# Side-chain changes in a minibinder against a Pristionchus protein-disulfide reductase

The target is a protein-disulfide reductase from Pristionchus, possibly a single domain of it.

Target sequence: MASILGTVPIHKNHNLLAKDVLAGKLVLFYFSAYWCPPCRRFSKILKKFYIECRLLRPDVEVVFVSSDRSEQEMREYLSIQAEWYYLPFGHSSIPDLSRRFEVGGIPCVVVVSPSGDVISTKGRHEIEFNGETSE

Starting binder sequence: PSVVRRRLRALRILAGWFGGPDPASAMFAEFPDEVERVAEAVLRETTDPEDRAFLERLLERVRAER

The two are predicted to dock like this:
């Protein structure tokens, strides 16, 4: 994880450093945006899955990587998400992560191991099909 | 029923992510009580033989790590 984000600022309730809060964690990088209807639908699915994961493994974290067009739009989107981490609006790590993981579209979930290895680039698909909603 | 299926799916997904080439104990070593409790509850309501076999193997490994 340090090789991916290192000292990049990260938010939850306070300004934090990624190296301090993500060390030793399995991280789901969630590429998403509020203007994207499929993203809004998947956020509900991801929230339910995250809640179940936290009951089993508190070392699983989500980091929201926003493609929103303004900080206000990103904050509106945060209000319907779970209380997970997010990168600061407009931070250079956002395009850097998209390039690093070769993200081709949103919503997208990239699963990264505690050692920093990419476990899956199809986390959205895995969660959506295996985390099927009861609603 | 949908809560049970969601929890089973979460267990399967997490087991896959944590149980890669590393020792199988990764999922179980850190939080064995939580995994055991949830897996037992789901097993009591699961009838599919493959799902039951998965849960039974998971429980054996969790209990062995204690």
């Amino acid at each position: 994880m340090a090789s991916i984000l290192g000292t990049v600022p990260i938010h939850k309730n306070h300004n934090l450093l990624a190296k301090d809060v993500l060390a030793g964690k399995l991280v789901l990088f969630y590429f998403s945006a509020y203007w994207c209807p499929p993203c809004r639908r998947f956020s509900k699915i991801l929230k339910k899955f995250y809640i179940e994961c936290r009951l089993l493994r508190p070392d699983v974290e989500v980091v929201f990587v926003s493609s929103d067009r303004s900080e206000q739009e990103m904050r509106e989107y945060l209000s319907i998400q779970a209380e997970w981490y997010y990168l600061p609006f407009g931070h250079s790590s956002i395009p850097d992560l998209s390039r690093r993981f070769e993200v081709g579209g949103i919503p997208c979930v990239v699963v990264v191991s505690p050692s920093g290895d990419v476990i899956s680039t199809k986390g959205r698909h895995e969660i959506e099909f295996n985390g099927e909603t009861s609603e | 029923p949908s809560v049970v299926r969601r929890r089973l799916r979460a267990l399967r997904i997490l087991a896959g992510w944590f149980g890669g080439p590393d020792p199988a104990s990764a999922m179980f070593a850190e939080f064995p009580d939580e995994v055991e409790r949830v897996a037992e509850a789901v097993l009591r309501e699961t009838t599919d033989p493959e799902d039951r076999a998965f849960l039974e193997r998971l429980l054996e490994r969790v209990r062995a790590e204690r």

All structures and binding effects described here are computed rather than measured.

## Mutant 1: positions 11 and 31

The binder receives p.Leu11Arg in helix 1 and p.Phe31Asn in a loop. Leu11 rests against target Leu56, and Phe31 against target Arg57 and Pro58.

Against the target, this mutant is predicted to perform worse than the starting design, which is retained. Arg11 only grazes Leu56, Asn31 finds no lasting partner, and the binder shifts, losing its backbone hydrogen bond to Arg57. Replacing two nonpolar contacts with polar groups probably loosens the fit.

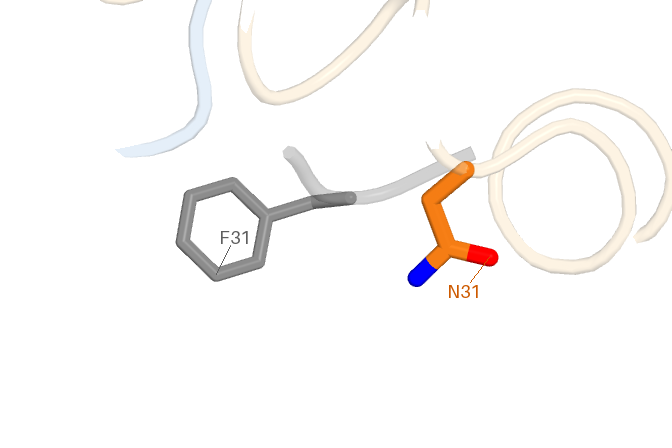
The p.Phe31Asn site, with the old binder laid onto the new pose, the old side chain gray and the new one orange; target residues, blue in other close-ups, are too distant to be drawn. Throughout, dashed lines are the polar contacts of just the one model drawn; the text goes by what most predictions agree on, which may be fewer bonds.

## Mutant 2: positions 26 and 30

The changes are p.Ala26Gly in helix 2 and p.Glu30Lys in the following loop. Both original residues merely brush target Arg57.

Introducing the pair is expected to raise binding, and both are carried forward. The Gly26 backbone hydrogen-bonds to Arg57, while Lys30 forms a salt bridge with target Asp59. Glycine may allow a closer approach, and a positive charge should suit the neighborhood of an aspartate better than a negative one.

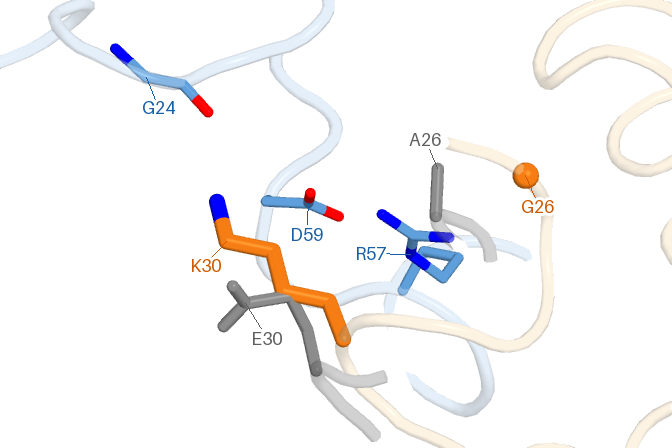
Changes p.Glu30Lys and p.Ala26Gly beside target Gly24, Arg57 and Asp59.

## Mutant 3: positions 9 and 34

Here p.Arg9Gln in helix 1 accompanies p.Glu34Pro in helix 3. Arg9 lies against target Asn130, and Glu34 against target Leu56.

This mutant probably binds better in the model, and it becomes the best design so far. Gln9 keeps the Asn130 contact and hydrogen-bonds to the backbone of target Ile127, which binder Ile13 now also reaches. Pro34 only skims target Leu55 and Leu56. The new bond may help, as may removing a charge from beside the leucines.

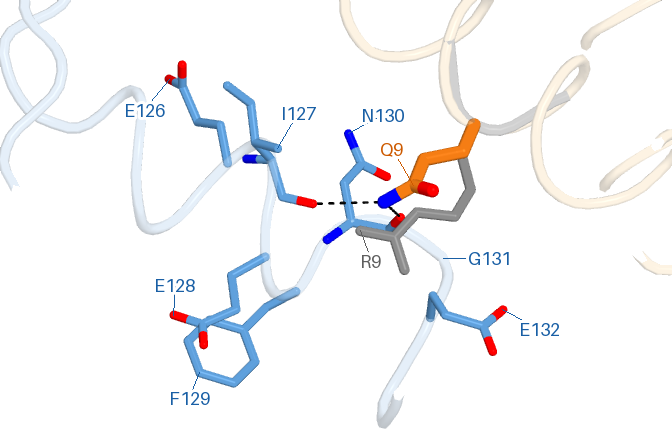
Change p.Arg9Gln beside target residues Glu126 to Glu132, including Ile127 and Asn130.

## Mutant 4: positions 9 and 14

Helix 1 takes p.Gln9Ser and p.Leu14Lys. Gln9 engages target Ile127 and Asn130, while Leu14 nestles among target Cys53, Leu56 and Arg57.

The computed binding verdict is much worsened, and neither change is kept. The binder can no longer be placed reliably, so new contacts are unknown. Lysine would bring a positive charge into a largely nonpolar site next to Arg57, and serine may be too short to reach the Ile127 backbone.

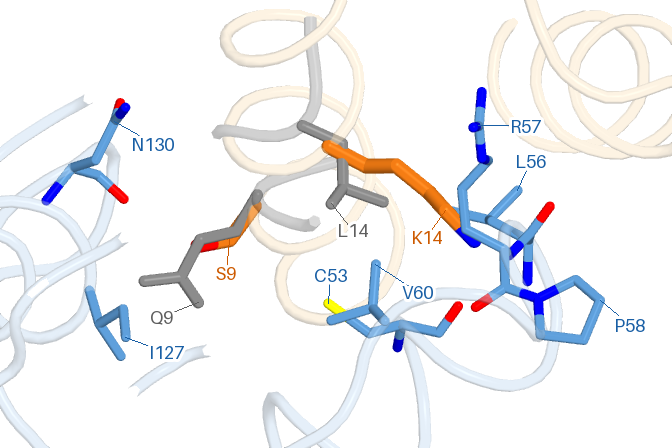
Changes p.Leu14Lys and p.Gln9Ser, laid onto the earlier pose, near target Cys53, Leu56, Arg57, Ile127 and Asn130.

## Mutant 5: positions 18 and 38

This mutant combines p.Phe18Met in helix 1 with p.Val38Phe in helix 3. Phe18 contacts target Leu26, Arg57 and Val60, and Val38 meets target Leu56.

The resulting binder is a weaker predicted hit than the best design so far and is set aside. Met18 retains only Leu26, and Phe38 gains no partner beyond Leu56. A flexible methionine seems to fill this site less completely than an aromatic ring.

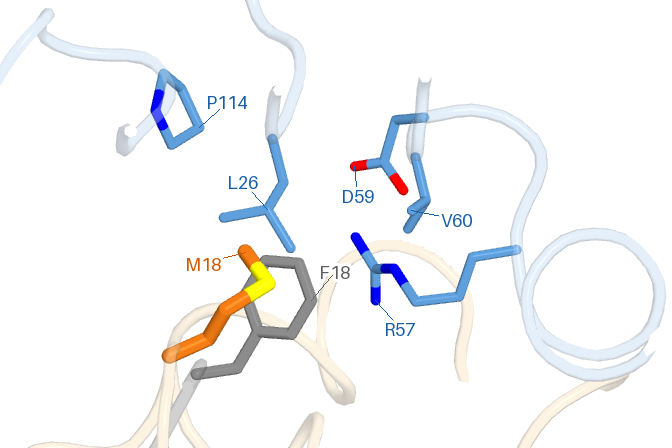
Change p.Phe18Met among target Leu26, Arg57, Asp59 and Val60.

## Mutant 6: positions 6 and 30

The changes are p.Arg6Tyr and p.Lys30Ala. In helix 1, Arg6 lies along target Lys48 and forms a salt bridge with target Glu52; Lys30 pairs with target Asp59.

The mutant is modelled to perform worse than the best design so far and is dropped. Tyr6 touches Glu52 and hydrogen-bonds to the backbone of target Phe49, while Ala30 just grazes target Arg57. Both salt bridges are gone, and the new bond apparently does not compensate.

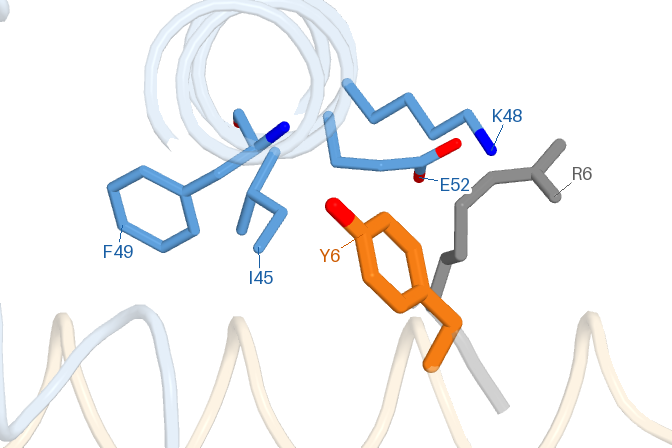
Change p.Arg6Tyr near target Ile45, Lys48, Phe49 and Glu52.

## Mutant 7: positions 6 and 14

Helix 1 receives p.Arg6Asp and p.Leu14Phe. Arg6 pairs with target Glu52, and Leu14 sits against target Cys53, Leu56 and Arg57.

Introducing these changes is expected to lower binding, so both are discarded. Asp6 hardly reaches the target and faces Glu52 with a like charge. Phe14 extends to target Leu26 and Val60, but binder Phe18 loses Arg57 and Val60, and Gln9 loses its hydrogen bond. The larger ring may crowd its neighbor.

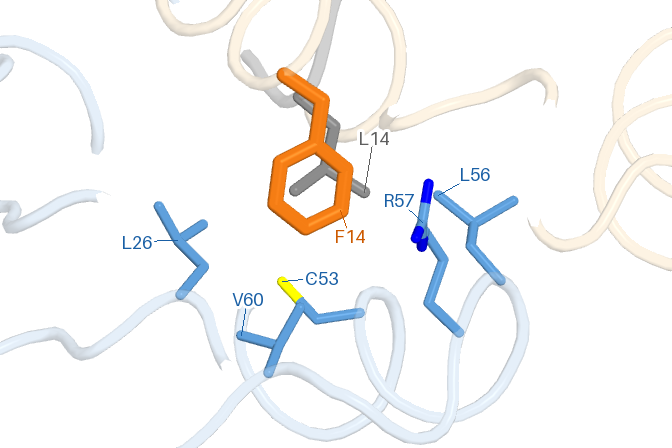
Change p.Leu14Phe among target Leu26, Cys53, Leu56, Arg57 and Val60.

## Mutant 8: positions 27 and 31

Here p.Met27Leu in helix 2 joins p.Phe31Tyr in the loop. The Met27 backbone hydrogen-bonds to target Arg57, and Phe31 covers target Arg57, Pro58 and Asp59.

By prediction, this mutant probably binds better, and both changes are adopted. Leu27 preserves the backbone bond, and Tyr31 stays against Arg57 and Pro58, though not Asp59. These contacts do not explain the gain.

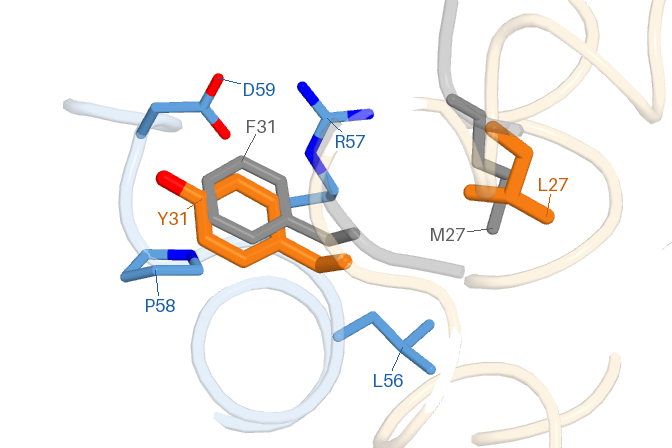
Changes p.Phe31Tyr and p.Met27Leu beside target Leu56, Arg57, Pro58 and Asp59.

## Mutant 9: positions 7 and 14

The changes, both in helix 1, are p.Arg7Leu and p.Leu14Val. Arg7 makes a salt bridge with target Glu52, and Leu14 touches target Cys53 and Leu56.

The predicted verdict is worsened binding, and the best design so far stands. Leu7 touches Glu52 but cannot pair with its charge, Val14 reaches only Cys53, and binder Gln9 loses its hydrogen bond. Valine is probably too short here, and its branching near the backbone suits a helix less well.

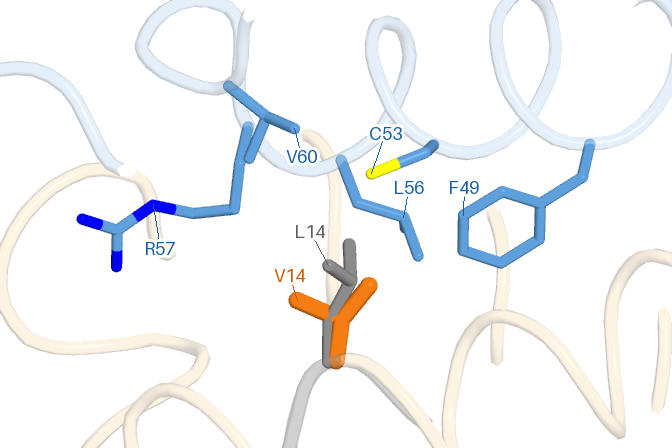
Change p.Leu14Val near target Phe49, Cys53, Leu56 and Val60.

## Mutant 10: positions 13 and 30

This mutant carries p.Ile13His in helix 1 and p.Lys30Tyr in the loop. Ile13 lies against target Phe49 and Asn130. In the best design so far, Lys30 now only brushes target Gly24, Arg57 and Asp59.

The binder comes out as a far weaker predicted hit and is abandoned. It has no dependable placement, so contacts cannot explain the result. Either ring may fit poorly, and tyrosine also removes a positive charge near Asp59.

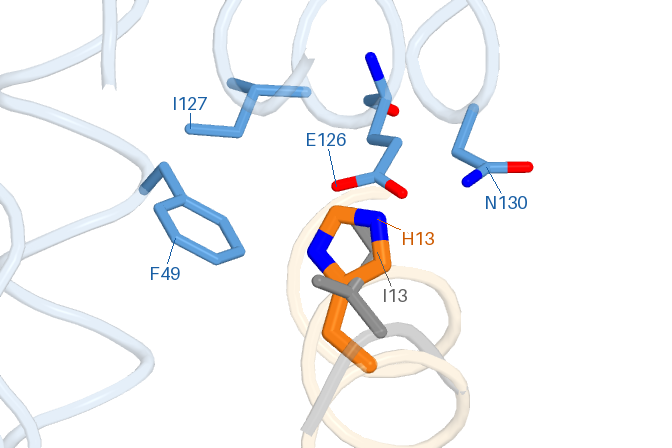
Change p.Ile13His, laid onto the earlier pose, near target Phe49, Glu126, Ile127 and Asn130.

## Mutant 11: positions 27 and 30

The changes are p.Leu27Val and p.Lys30Val. Leu27 binds target Arg57 through its backbone, while Lys30 sits loosely near target Gly24, Arg57 and Asp59.

This mutant is computed to perform far worse than the best design so far and is not kept. Val27 preserves the backbone bond, Val30 has no persistent contact, and binder Arg6 and Ala10 no longer rest against target Glu52. These differences hardly account for so large a drop; two valines may strain helix 2 and its loop.

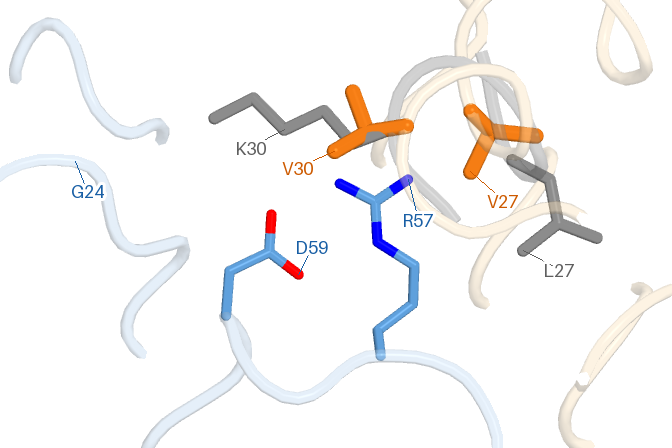
Changes p.Leu27Val and p.Lys30Val near target Gly24, Arg57 and Asp59.

## Mutant 12: positions 13 and 26

Here p.Ile13His is paired with p.Gly26Asp. Ile13 contacts target Phe49 and Asn130, and the Gly26 backbone bonds to target Arg57.

Introducing the pair is predicted to lower binding, and it is dropped. Asp26 keeps the backbone bond. His13 touches Phe49 and hydrogen-bonds to Asn130 and the backbone of target Glu126, but binder Trp17 loses its own bond to Glu126. Histidine may thus gain bonds at its neighbor's expense. The milder loss than in mutant 10 hints that Tyr30 contributed there.

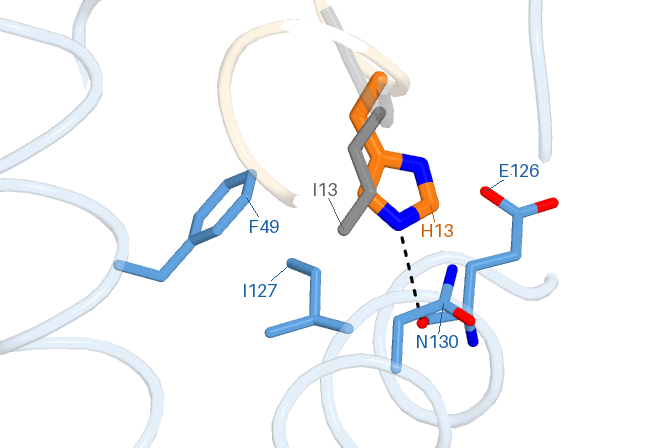
Change p.Ile13His among target Phe49, Glu126, Ile127 and Asn130.

## Mutant 13: positions 13 and 27

The binder takes p.Ile13Tyr and p.Leu27Glu. Ile13 meets target Phe49 and Asn130, and Leu27 offers its backbone to target Arg57.

In the model, this mutant probably binds worse, so neither change is retained. Tyr13 bonds to the backbone of target Glu126, and Glu27 adds a salt bridge to Arg57. However, binder Trp17 and Gly26 lose their hydrogen bonds, and Arg6 its salt bridge. A ring at position 13 again appears to disturb Trp17.

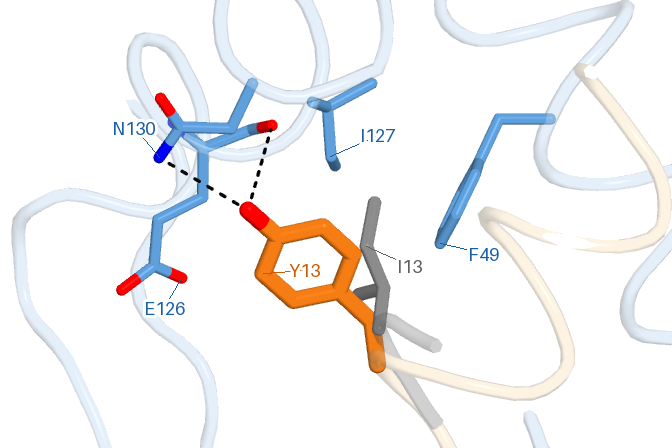
Change p.Ile13Tyr beside target Phe49, Glu126, Ile127 and Asn130.

## Mutant 14: positions 10 and 26

The changes are p.Ala10Arg in helix 1 and p.Gly26Ala in helix 2. Ala10 sits against target Glu52, and the Gly26 backbone bonds to target Arg57.

The computed verdict is worsened binding, and both are discarded. Ala26 keeps the backbone bond. Arg10 reaches target Phe49 and Cys53 and pairs with Glu52, while binder Arg7 loses that pairing. The salt bridge seems merely to move, with extra bulk entering a close-fitting spot.

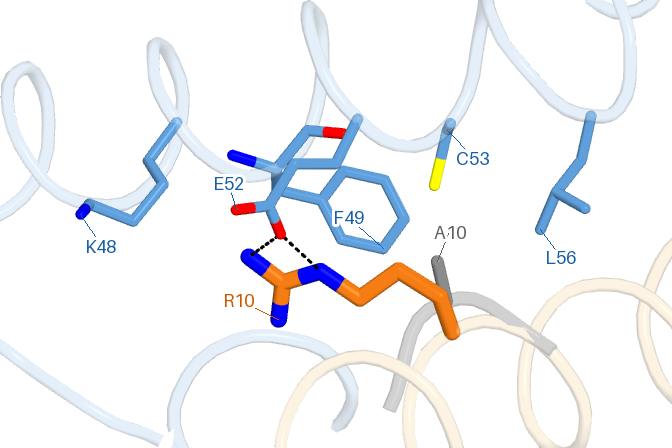
Change p.Ala10Arg near target Lys48, Phe49, Glu52, Cys53 and Leu56.

## Mutant 15: positions 5 and 13

Helix 1 receives p.Arg5Leu and p.Ile13Ala. Arg5 grazes target Glu132 and Thr133, while Ile13 contacts target Phe49 and Asn130.

This binder is a weaker predicted hit than the best design so far and is set aside. Leu5 and binder Gln9 now meet target Phe129, but Ala13 keeps only Phe49, and binder Arg6 and Ala10 lose their hold on target Glu52. The helix may be drawn toward Phe129 at the cost of its charge pairing.

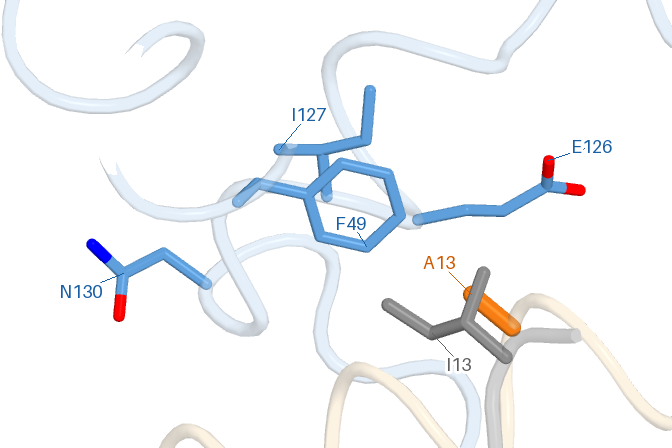
Change p.Ile13Ala near target Phe49, Glu126, Ile127 and Asn130.

## Mutant 16: positions 13 and 38

This mutant joins p.Ile13Thr in helix 1 with p.Val38Ile in helix 3. Ile13 rests on target Phe49 and Asn130, and Val38 on target Leu56.

It is predicted to perform better than the best design so far and takes its place. Thr13 stays against Phe49 and hydrogen-bonds to Asn130, Ile38 spans target Leu55 and Leu56, and binder Gln9 gains target Phe49 and Gly131. Threonine plausibly suits this mixed site by offering both a methyl and a hydroxyl, while isoleucine extends the nonpolar contact.

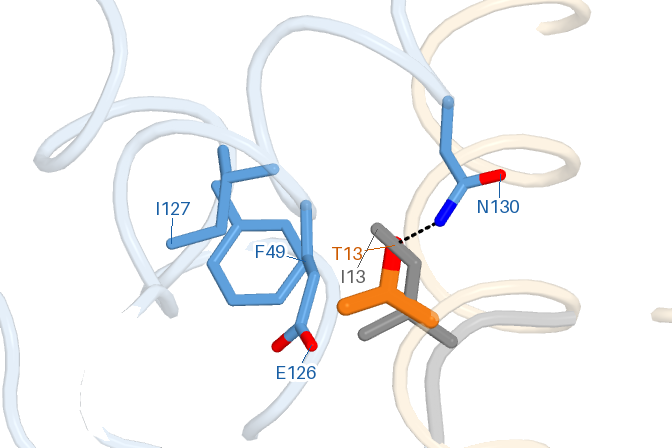
Change p.Ile13Thr among target Phe49, Glu126, Ile127 and Asn130.

## Mutant 17: positions 10 and 13

The changes are p.Ala10Val and p.Thr13Ser. Ala10 touches target Glu52, while Thr13 meets target Phe49 and bonds to target Asn130.

Introducing them is expected to lower binding, and neither is kept. Ser13 preserves both interactions, and Val10 adds target Phe49, Cys53 and Leu56. Yet binder Arg6 loses its salt bridge, and Ile38 slips off target Leu55. As with arginine, added bulk at position 10 may displace neighboring contacts.

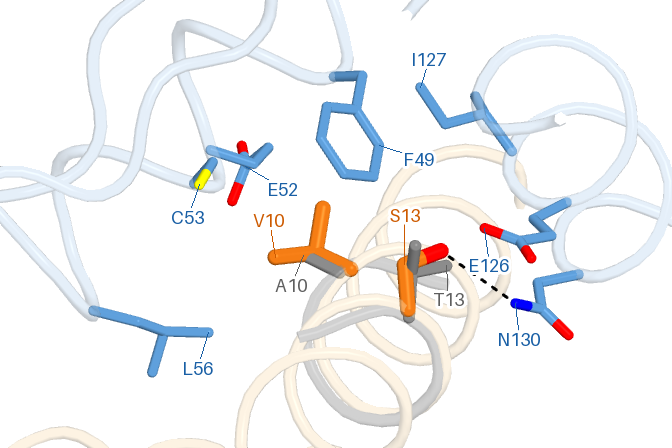
Changes p.Ala10Val and p.Thr13Ser near target Phe49, Glu52, Cys53, Leu56 and Asn130.

## The resulting design

Mutant 16 is the best overall, predicted to bind far better than the starting design and with a confidently modelled interface. It carries p.Arg9Gln, p.Ile13Thr, p.Ala26Gly, p.Met27Leu, p.Glu30Lys, p.Phe31Tyr, p.Glu34Pro and p.Val38Ile. These entered in pairs, so none can be credited alone.

Final binder sequence: PSVVRRRLQALRTLAGWFGGPDPASGLFAKYPDPVERIAEAVLRETTDPEDRAFLERLLERVRAER

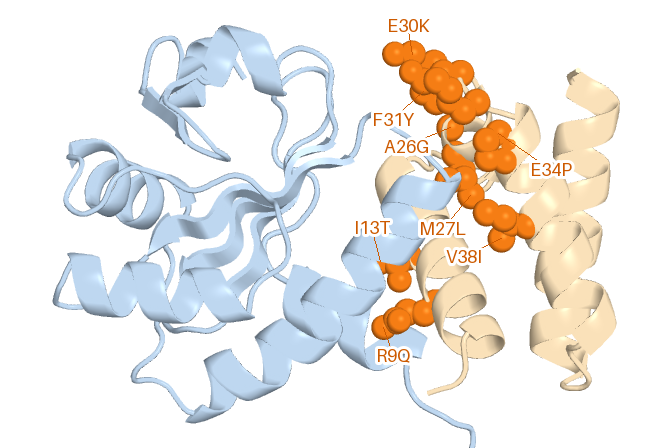
The final complex, with the target pale blue, the binder pale orange and side chains that differ from the start as orange spheres.

## What the target wants

The predictions favor a nonpolar core on binder helix 1. Trp17, never varied, touches target Leu26, Leu28, Phe49, Val111, Ile119 and Ile127 and hydrogen-bonds to Glu126. Beside it, they favor leucines at 11 and 14 against target Leu56, and phenylalanine at 18 against target Leu26 and Arg57.

Around this core, they favor arginines at 6 and 7 for target Glu52, a small alanine at 10, glutamine at 9 for the target's Ile127 backbone, and a compact threonine at 13 between target Phe49 and Asn130. Further along, the preferred binder offers target Arg57 the backbone of Gly26 and Leu27, keeps lysine at 30 despite its loose contact, lays an aromatic residue at 31 over target Arg57 and Pro58, and covers target Leu55 and Leu56 with Ile38, with Pro34 alongside.

The predictions disfavor mutants with charge at 11 or 14, rings at 13, extra bulk at 10, or no positive charge at 6, 7 or 30. Above all, they caution against new contacts that cost existing ones, especially the binder's bonds to target Glu52 and Glu126.